The target is the CAI-1 autoinducer sensor kinase/phosphatase CqsS from Gimesia, possibly a single domain of it.

Target sequence: MNLAFIEGRIVGNHTILIADDDEDLTELLAKRCQSLGLQVDTASDATTALRKINKIRHDLVILDVDMPDAGGGLIVRQMMNADVQLASIPTIILTGRSDERTIRRCHDSCSYYVAKCPDVWPRIEPLLSEILSCNV

Starting minibinder: NLTEEEYKALKKAASQAIEEIAERKKLSEKTLKSLKELLDIFFEMIKKNGTDMVKALVNFIKAIEEEYQ

Predicted complex (target, then binder):
């Protein structure tokens, strides 16, 4: 069954990236996204995330703010902004912080902020549907 | 377009800036290694796309400074 046929504009050929060091969360989100017909890449750190973003085109990226070592999702988003084509990729920023510093570091129009909670999927799914259905 | 010698000089300067940040902020050896790997990937990304290399690298270093305040 084609999701675009049921919901109008959701297409099952989209590829997304989920970058978070929480393996249980990334596995859950990946399964949820795959059930919508999406192809899913994952990364557990900023280096792997940026490498994958640079290697193939993703239609949307989900980035956790807090990843270890070389910084988190905000560094990845800022690096994407250095490339005109990557800068336009819609990005969902997952944050456990609501501090002012996090907000000030990301001032582009392609980023959507989602506060982490025990069941984050109901917050992510509507954004996926809206963003990806509009990319037709 | 820059020559290969100019690219090497820019990458070396950026790597030295990361090392200086790591020393000032007392970052672990693991973090320093990860930042250098991130630089390698970012450098190839911006080299491939022909963007203002100096501005992009300065912004990269600035983002690292802000991350580890």
């Amino acid at each position: 069954m084609n999701l675009a046929f049921i919901e109008g504009r959701i297409v099952g050929n989209h590829t997304i990236l989920i970058a978070d060091d929480d393996e249980d969360l990334t596995e859950l989100l990946a399964k949820r996204c795959q059930s919508l017909g999406l192809q899913v890449d994952t990364a557990s750190d900023a280096t792997t995330a940026l490498r994958k973003i640079n290697k193939i085109r993703h239609d949307l990226v989900i980035l956790d703010v807090d990843m270890p070592d070389a910084g988190g999702g905000l560094i990845v988003r800022q690096m994407m902004n250095a490339d005109v084509q990557l800068a336009s990729i819609p990005t969902i920023i997952l944050t456990g912080r609501s501090d002012e510093r996090t907000i000030r570091r990301c001032h582009d129009s392609c980023s959507y902020y989602v506060a982490k909670c025990p069941d984050v999927w109901p917050r992510i799914e509507p954004l996926l549907s809206e963003i990806l259905s509009c990319n037709v | 377009n820059l020559t290969e010698e100019e690219y090497k000089a820019l990458k070396k300067a950026a790597s030295q800036a990361i090392e200086e940040i790591a020393e000032r902020k007392k970052l672990s050896e693991k973090t320093l290694k990860s930042l250098k790997e991130l630089l390698d990937i970012f450098f190839e990304m911006i080299k491939k796309n022909g963007t203002d290399m100096v501005k992009a690298l300065v912004n990269f270093i600035k983002a690292i400074e802000e991350e580890y305040q």

All structures and binding effects here were computed rather than measured, and may be mistaken.

The first design combined K30H, I41Y and F60L. In the starting binder, which was the initial template, Lys30 formed a salt bridge with target Asp69, Ile41 lay against target Thr47, Leu50 and Arg51, and Phe60 touched target Met79. Binding was predicted to be far looser than the template's. His30 kept a hydrogen bond in place of the salt bridge, Tyr41 traded Thr47 for a hydrogen bond to Asn54, and Leu60 still met Met79. Lost charge pairing or added bulk could have been responsible.

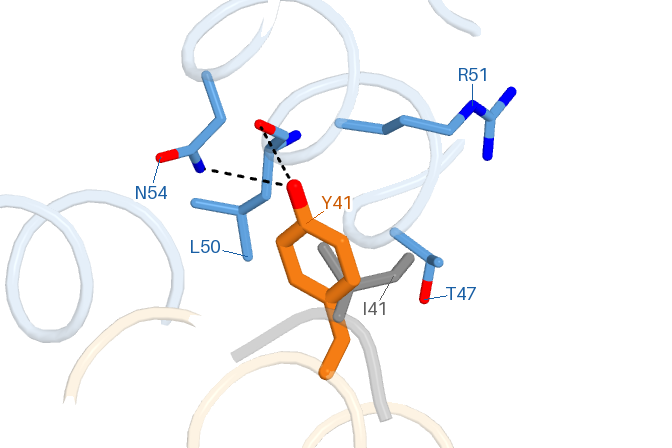
I41Y beside target Thr47, Leu50, Arg51 and Asn54, with the old side chain gray, the new one orange and target residues blue. These views use one predicted model apiece and draw its polar contacts as dashes; the description keeps to bonds found in a majority of the models.

L38Y replaced a leucine on the binder's second helix that rested on target Leu50 and Ala70. The predicted outcome was a loss of affinity. The tyrosine reached further, to target Ala46, Thr47, Ile75 and Met79, and hydrogen-bonded to the backbone of Asp69 and Ala70. However, binder Lys30 lost its salt bridge and Ser34 left Ala70, suggesting that the ring gained its contacts by displacing its neighbors.

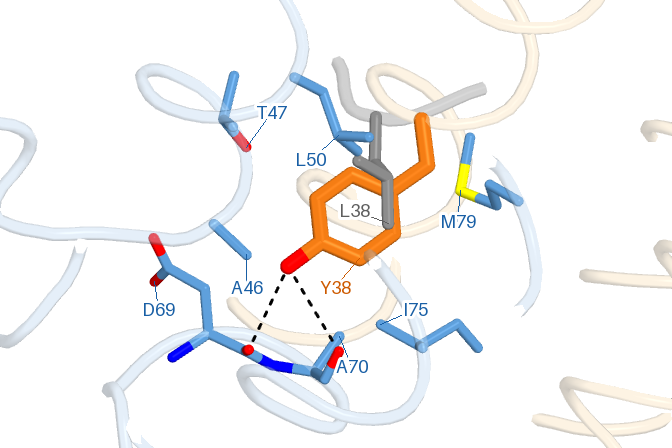
L38Y among target Ala46, Thr47, Leu50, Asp69, Ala70, Ile75 and Met79.

Binder Asn49 was hydrogen-bonded to target Asp83. Introducing N49H was predicted to lower binding. Histidine kept that bond and added packing, while binder Tyr68 lost a backbone hydrogen bond to target Asp69. The local contacts did not explain the decline.

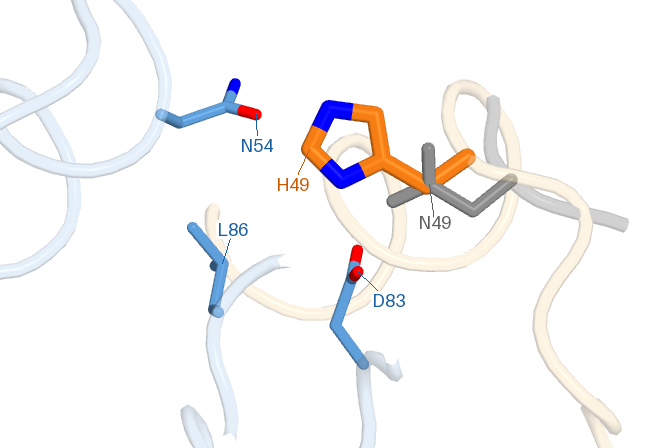
N49H near target Asn54, Asp83 and Leu86.

The next design made the replacements L35R, M45F and E67R. Leu35 had touched target Ala70, Met45 had lain against target Asn54 and Leu86, and Glu67 had met target Gly71 and Ile75 while pairing with Arg105. This binder was likely much looser than the template, and no reliable complex emerged. Putting an arginine opposite Arg105 was one plausible cause, though not separable from the others.

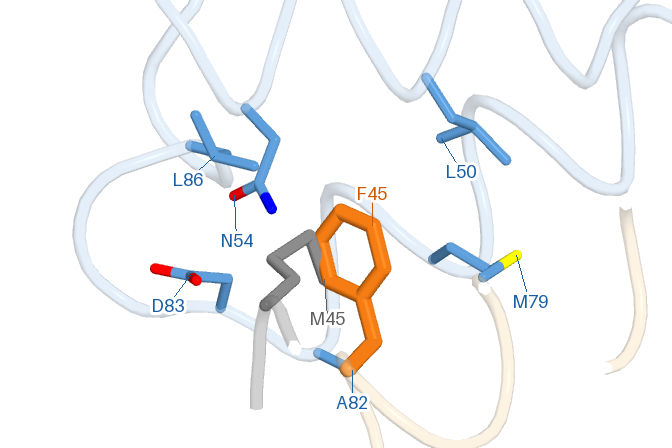
M45F with target Leu50, Asn54, Met79, Ala82, Asp83 and Leu86.

A56V enlarged an alanine on the binder's third helix that had no stable contact with the target. The calculation gave a loss of affinity. Valine reached target Ala82, but binder Glu66 lost its salt bridge to target Arg105. The branched side chain may have nudged the helix out of position.

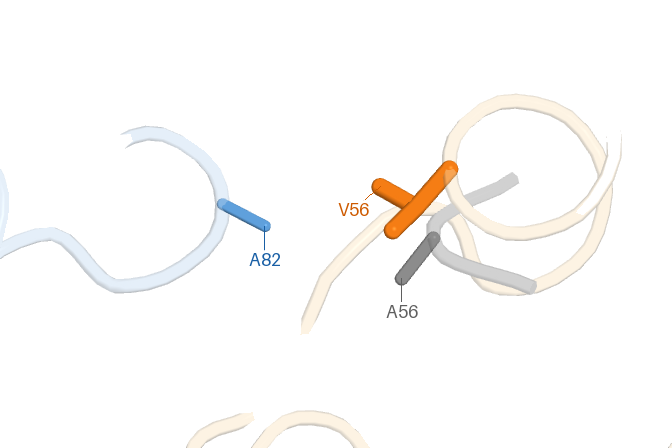
A56V opposite target Ala82.

I41V removed one carbon from the isoleucine lying against target Thr47, Leu50 and Arg51. This was predicted to raise binding. Valine retained Leu50 and Arg51, while binder Leu38 took over the contact with Thr47. A smaller hydrophobic side chain probably let the helix settle more comfortably. This design became the template.

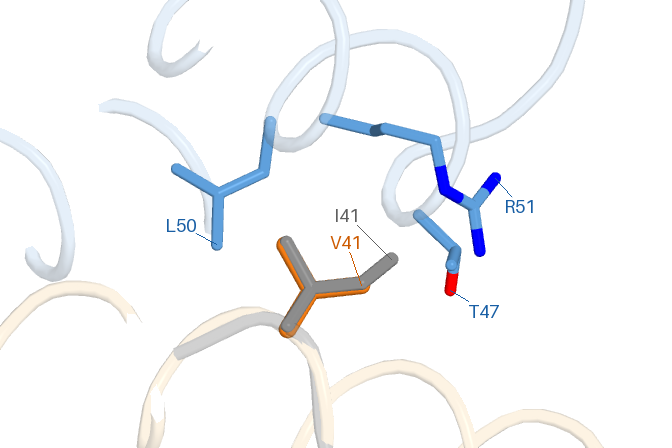
I41V beside target Thr47, Leu50 and Arg51.

F42E, N49K and F60L were then tried together. Phe42 covered target Leu50, Met79 and Ala82, Asn49 bonded to target Asp83, and Phe60 touched Met79. The modelled binding was far looser than the template's, with no dependable placement on the target. Burying a carboxylate in a nonpolar patch is costly, which made Glu42 a reasonable suspect.

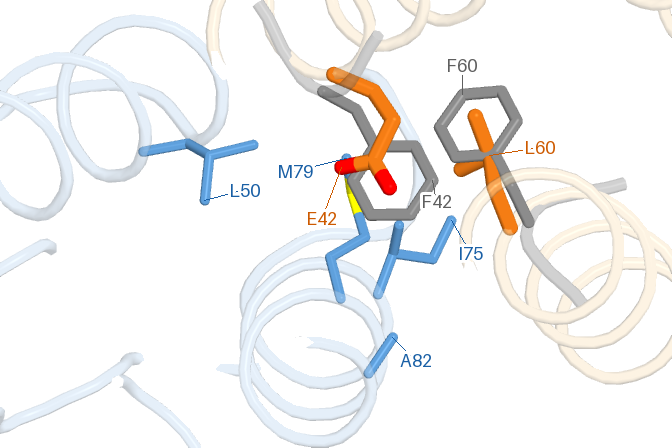
F42E and F60L with target Leu50, Ile75, Met79 and Ala82.

Another design joined K30R, F42A and N59I. Lys30 paired with target Asp69, Phe42 covered the patch around target Met79, and Asn59 made no lasting contact. The prediction was essentially no change in affinity. Arg30 preserved the salt bridge, Ala42 only grazed Leu50 and Met79, and Ile59 brushed target Gln78 and Ala82. Binder Met45 and Ile46 now met Met79, perhaps making up for the missing ring. The template was retained.

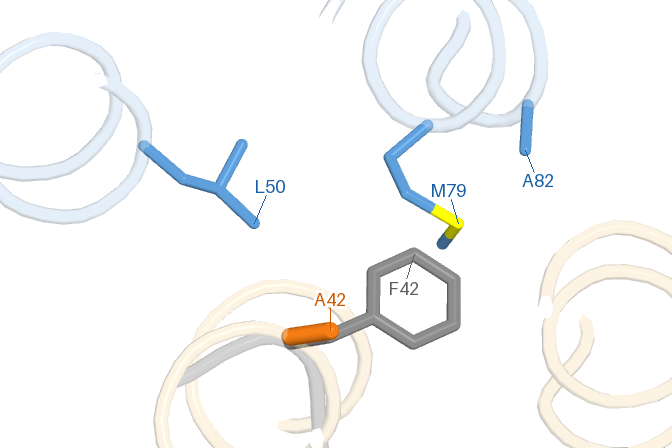
F42A facing target Leu50, Met79 and Ala82.

F42A was next combined with S34A and Y68F. Ser34 lay against target Asp69 and Ala70, and Tyr68 hydrogen-bonded to the target backbone at Asp69 and Gly71. Introducing these replacements was expected to lower binding. Ala34 kept the serine's contacts, Phe68 rested on Ala70 without hydrogen bonds, and Ala42 reached only Met79. Thinner hydrophobic packing may have contributed, as binder Leu38 also left target Leu50.

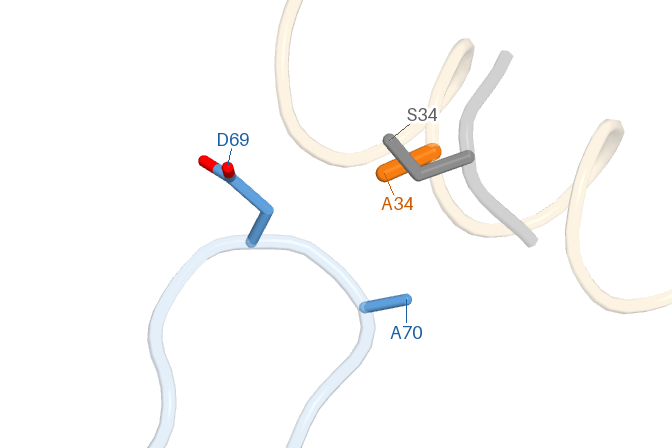
S34A beside target Asp69 and Ala70.

F42A was also made alone, removing the ring from target Leu50, Met79 and Ala82. The binder was likely far looser than the template. Alanine retained only Met79, and although binder Met45 and Ile46 again met that residue, binder Glu67 lost target Ile75 and Tyr68 lost its bond to Asp69. The ring therefore seemed important, and the accompanying replacements in the two preceding designs had apparently offset its removal to different degrees.

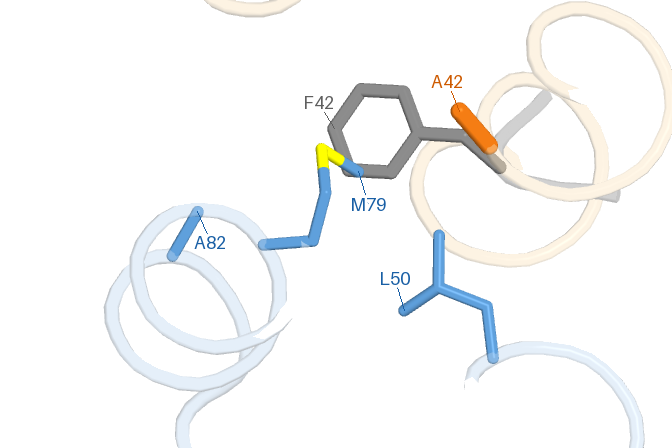
F42A with target Leu50, Met79 and Ala82.

L38E, V41A and K48M all altered the second helix. Leu38 touched target Thr47, Leu50 and Ala70, Val41 touched target Leu50 and Arg51, and Lys48 grazed target Asn54. A large loss of affinity was predicted, and the binder found no convincing position. Charging one hydrophobic residue while shortening another could have undermined the packing around Leu50.

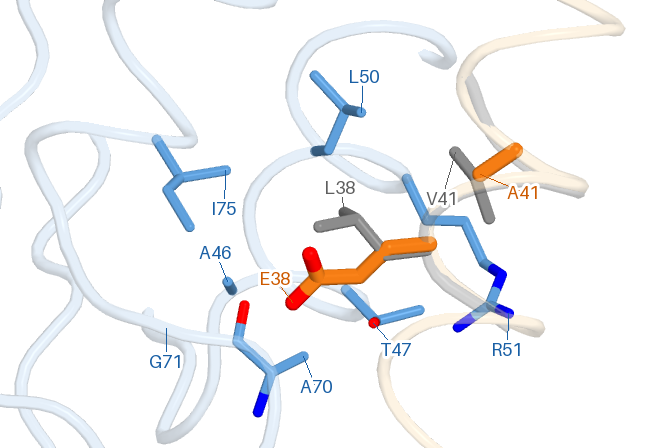
L38E and V41A, overlaid on the template's pose, with target Ala46, Thr47, Leu50, Arg51, Ala70, Gly71 and Ile75.

The following design carried M45L, T51V and E67S. Met45 met target Asn54 and Leu86, Thr51 skimmed target Ala82, and Glu67 contacted target Gly71, Gly72 and Ile75 while pairing with Arg105. These replacements were predicted to lower binding sharply. Leu45 and Val51 kept their predecessors' partners, but Ser67 only brushed Gly71 and Ile75. Its lost salt bridge and backbone hydrogen bond offered the most evident, though unproven, explanation.

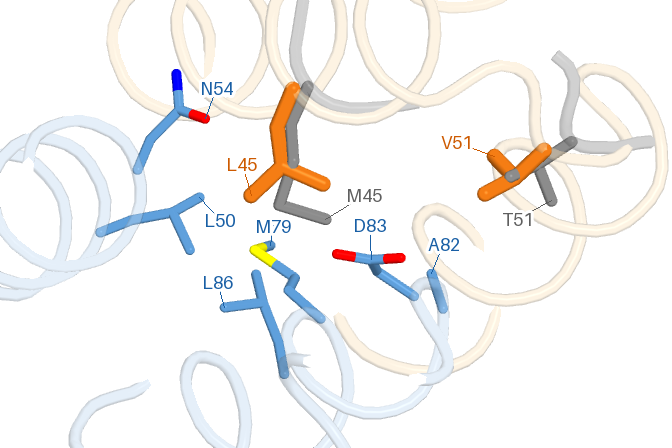
M45L and T51V with target Leu50, Asn54, Met79, Ala82, Asp83 and Leu86.

L35A, L38F and I64K replaced two leucines bordering target Ala70 and an isoleucine in light contact with target Ile75. Binding was likely much looser than the template's, and no trustworthy complex was obtained. Phenylalanine may have crowded position 38 as tyrosine seemed to, although the shortened residue 35 and the new charge at 64 could also have mattered.

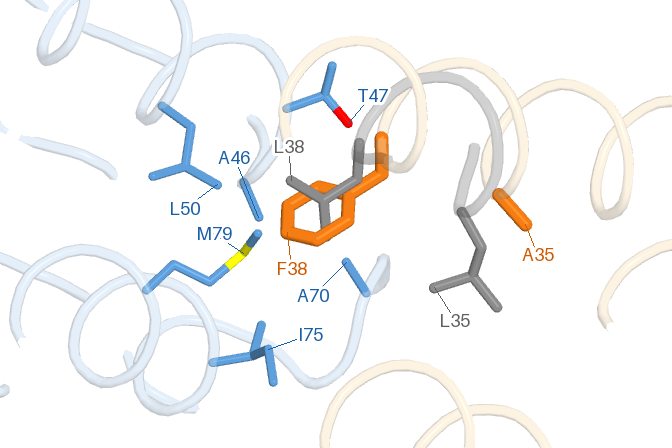
L38F and L35A among target Ala46, Thr47, Leu50, Ala70, Ile75 and Met79.

K48P, F60Y and E66R changed residues that respectively grazed target Asn54, touched Met79 and formed a salt bridge with Arg105. The computed outcome was a large loss of affinity. Pro48 made no stable contact, Tyr60 added target Ile75, and Arg66 had a backbone hydrogen bond to Arg105 instead of the salt bridge. Both charge repulsion and a proline within a helix were plausible penalties.

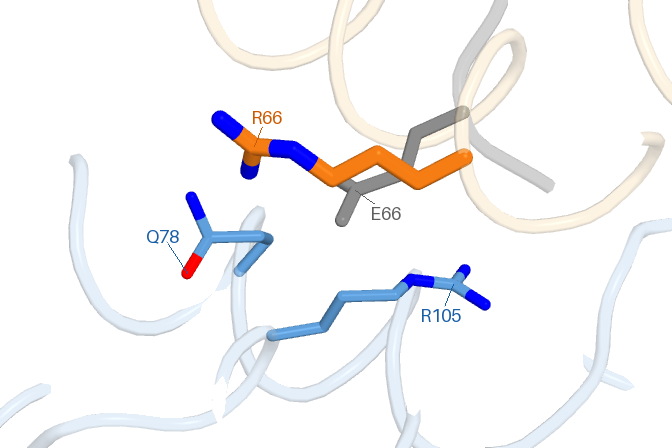
E66R near target Gln78 and Arg105.

L10P and L32V altered leucines with no regular target contact, and were combined with Y68F, which removed the hydroxyl from the tyrosine bonded to the target backbone at Asp69 and Gly71. This set was predicted to leave binding about intact. Pro10 and Val32 stayed off the target, and Phe68 rested on target Ala70, suggesting that packing could stand in for those hydrogen bonds. The template stayed unchanged.

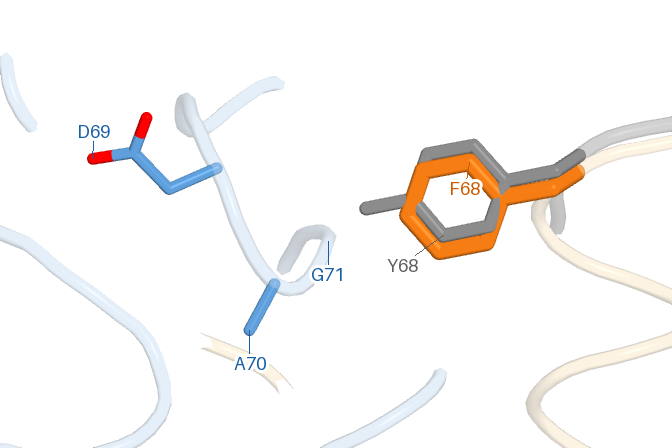
Y68F beside target Asp69, Ala70 and Gly71.

L38Y, F42Y and Y68V came next. Leu38 and Phe42 shared target Leu50, and Tyr68 bonded to the target loop at Asp69 and Gly71. The model indicated far looser binding than the template's. Tyr38 again spread to target Ala46, Ile75 and Met79, Tyr42 lost Leu50, and Val68 touched Ala70. Binder Lys30 once more lost its salt bridge, consistent with crowding at position 38.

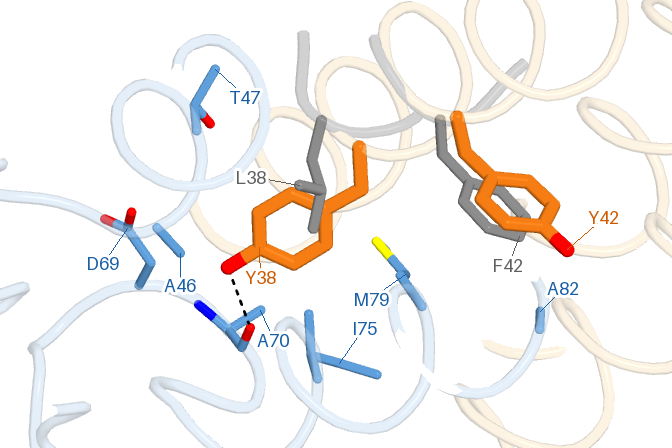
L38Y and F42Y with target Ala46, Thr47, Asp69, Ala70, Ile75, Met79 and Ala82.

L38W, I64V and E67F replaced the leucine against target Thr47, Leu50 and Ala70, the isoleucine grazing target Ile75, and the glutamate paired with target Arg105. A large loss of affinity was predicted, without a credible binding arrangement. The design joined two features of earlier predicted losses, a large ring at 38 and no acid at 67, and either might have contributed.

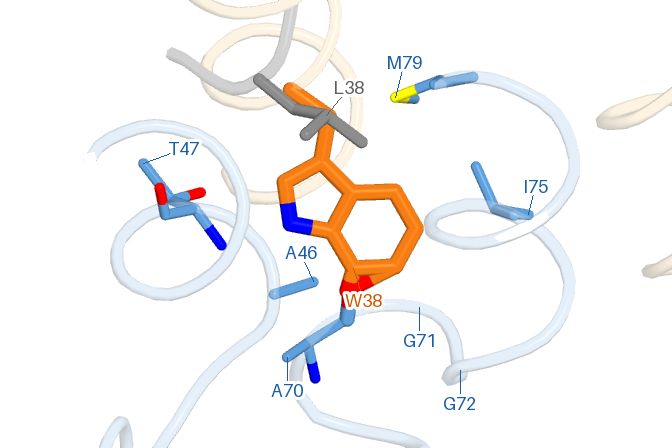
L38W among target Ala46, Thr47, Ala70, Gly71, Gly72, Ile75 and Met79.

T51S, N59V and Y68W were then combined. Thr51, in a binder loop, skimmed target Ala82, Asn59 had no lasting partner, and Tyr68 bonded to the target backbone at Asp69 and Gly71. Introducing them was predicted to raise binding. Ser51 hydrogen-bonded to target Asp83 and the backbone of Val84, Val59 met target Gln78, and Trp68 lay over Ala70 and Gly71. Binder Met45 and Ile46 also reached Asp83. Closer fitting around the edges of the interface probably helped, though no single replacement could be credited. This design became the template.

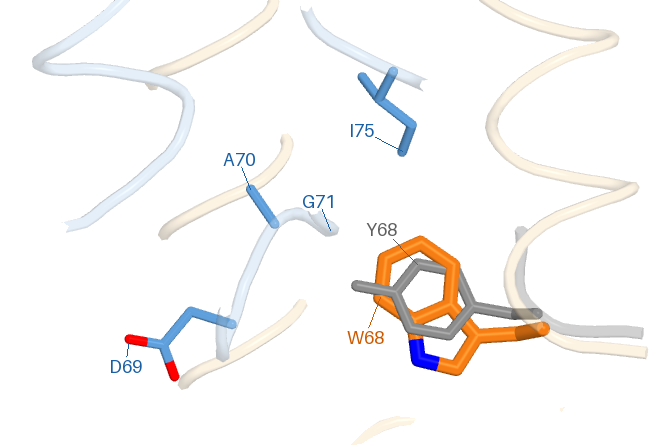
Y68W beside target Asp69, Ala70, Gly71 and Ile75.

In a design with K8E, I46W and A63S, the original Lys8 had no steady partner, Ile46 lay against target Ala82 and Asp83, and Ala63 lightly touched target Ile75, Gln78, Met79 and Arg105. Binding was likely far looser than the template's. Ser63 gained a hydrogen bond to Gln78, but neither Glu8 nor Trp46 engaged the target, and binder Phe42 lost Leu50 and Ala82. The tryptophan may have been too large to fit.

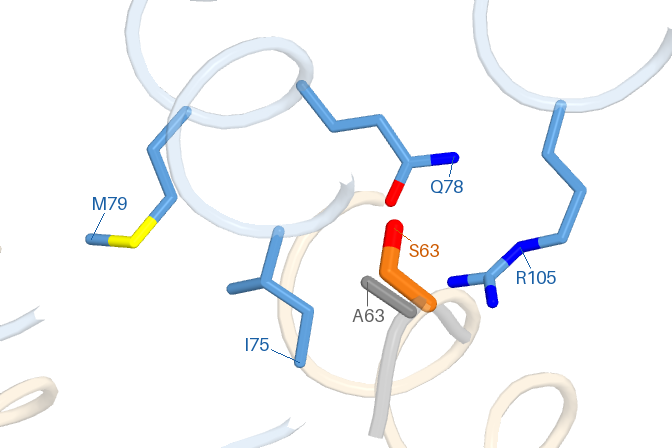
A63S with target Ile75, Gln78, Met79 and Arg105.

The best design overall carried I41V, T51S, N59V and Y68W. It had a confidently modelled interface and was predicted to bind far better than the starting binder.

Final sequence: NLTEEEYKALKKAASQAIEEIAERKKLSEKTLKSLKELLDVFFEMIKKNGSDMVKALVVFIKAIEEEWQ

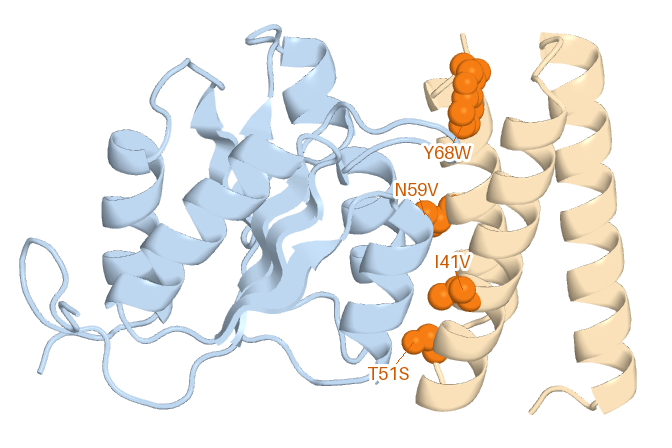
The final complex, with the target pale blue, the binder pale orange and side chains that differ from the start as orange spheres.

The predictions favored a closely fitted hydrophobic center on the binder: leucine at 38 against target Thr47 and Ala70, a small valine at 41 against Leu50 and Arg51, and phenylalanine at 42 over Leu50, Met79 and Ala82. Binder Leu35, Met45, Ile46 and Phe60 supported this center, although they were never replaced singly.

Around it, the predictions favored a positive residue at 30 for target Asp69, glutamates at 66 and 67 for target Arg105, and small hydrogen-bonding residues at 49 and 51 for target Asp83. Valine at 59 near target Gln78 and tryptophan at 68 over target Ala70 and Gly71 were favored as a set with Ser51.

They argued against aromatic bulk at 38, histidine at 49, valine at 56 and removing the ring at 42 without compensation. Evidence from combined replacements also discouraged charges in the hydrophobic center, large rings at 41 or 46, and loss of the acids facing Arg105. Added contacts often accompanied weaker predicted binding when existing ones were displaced.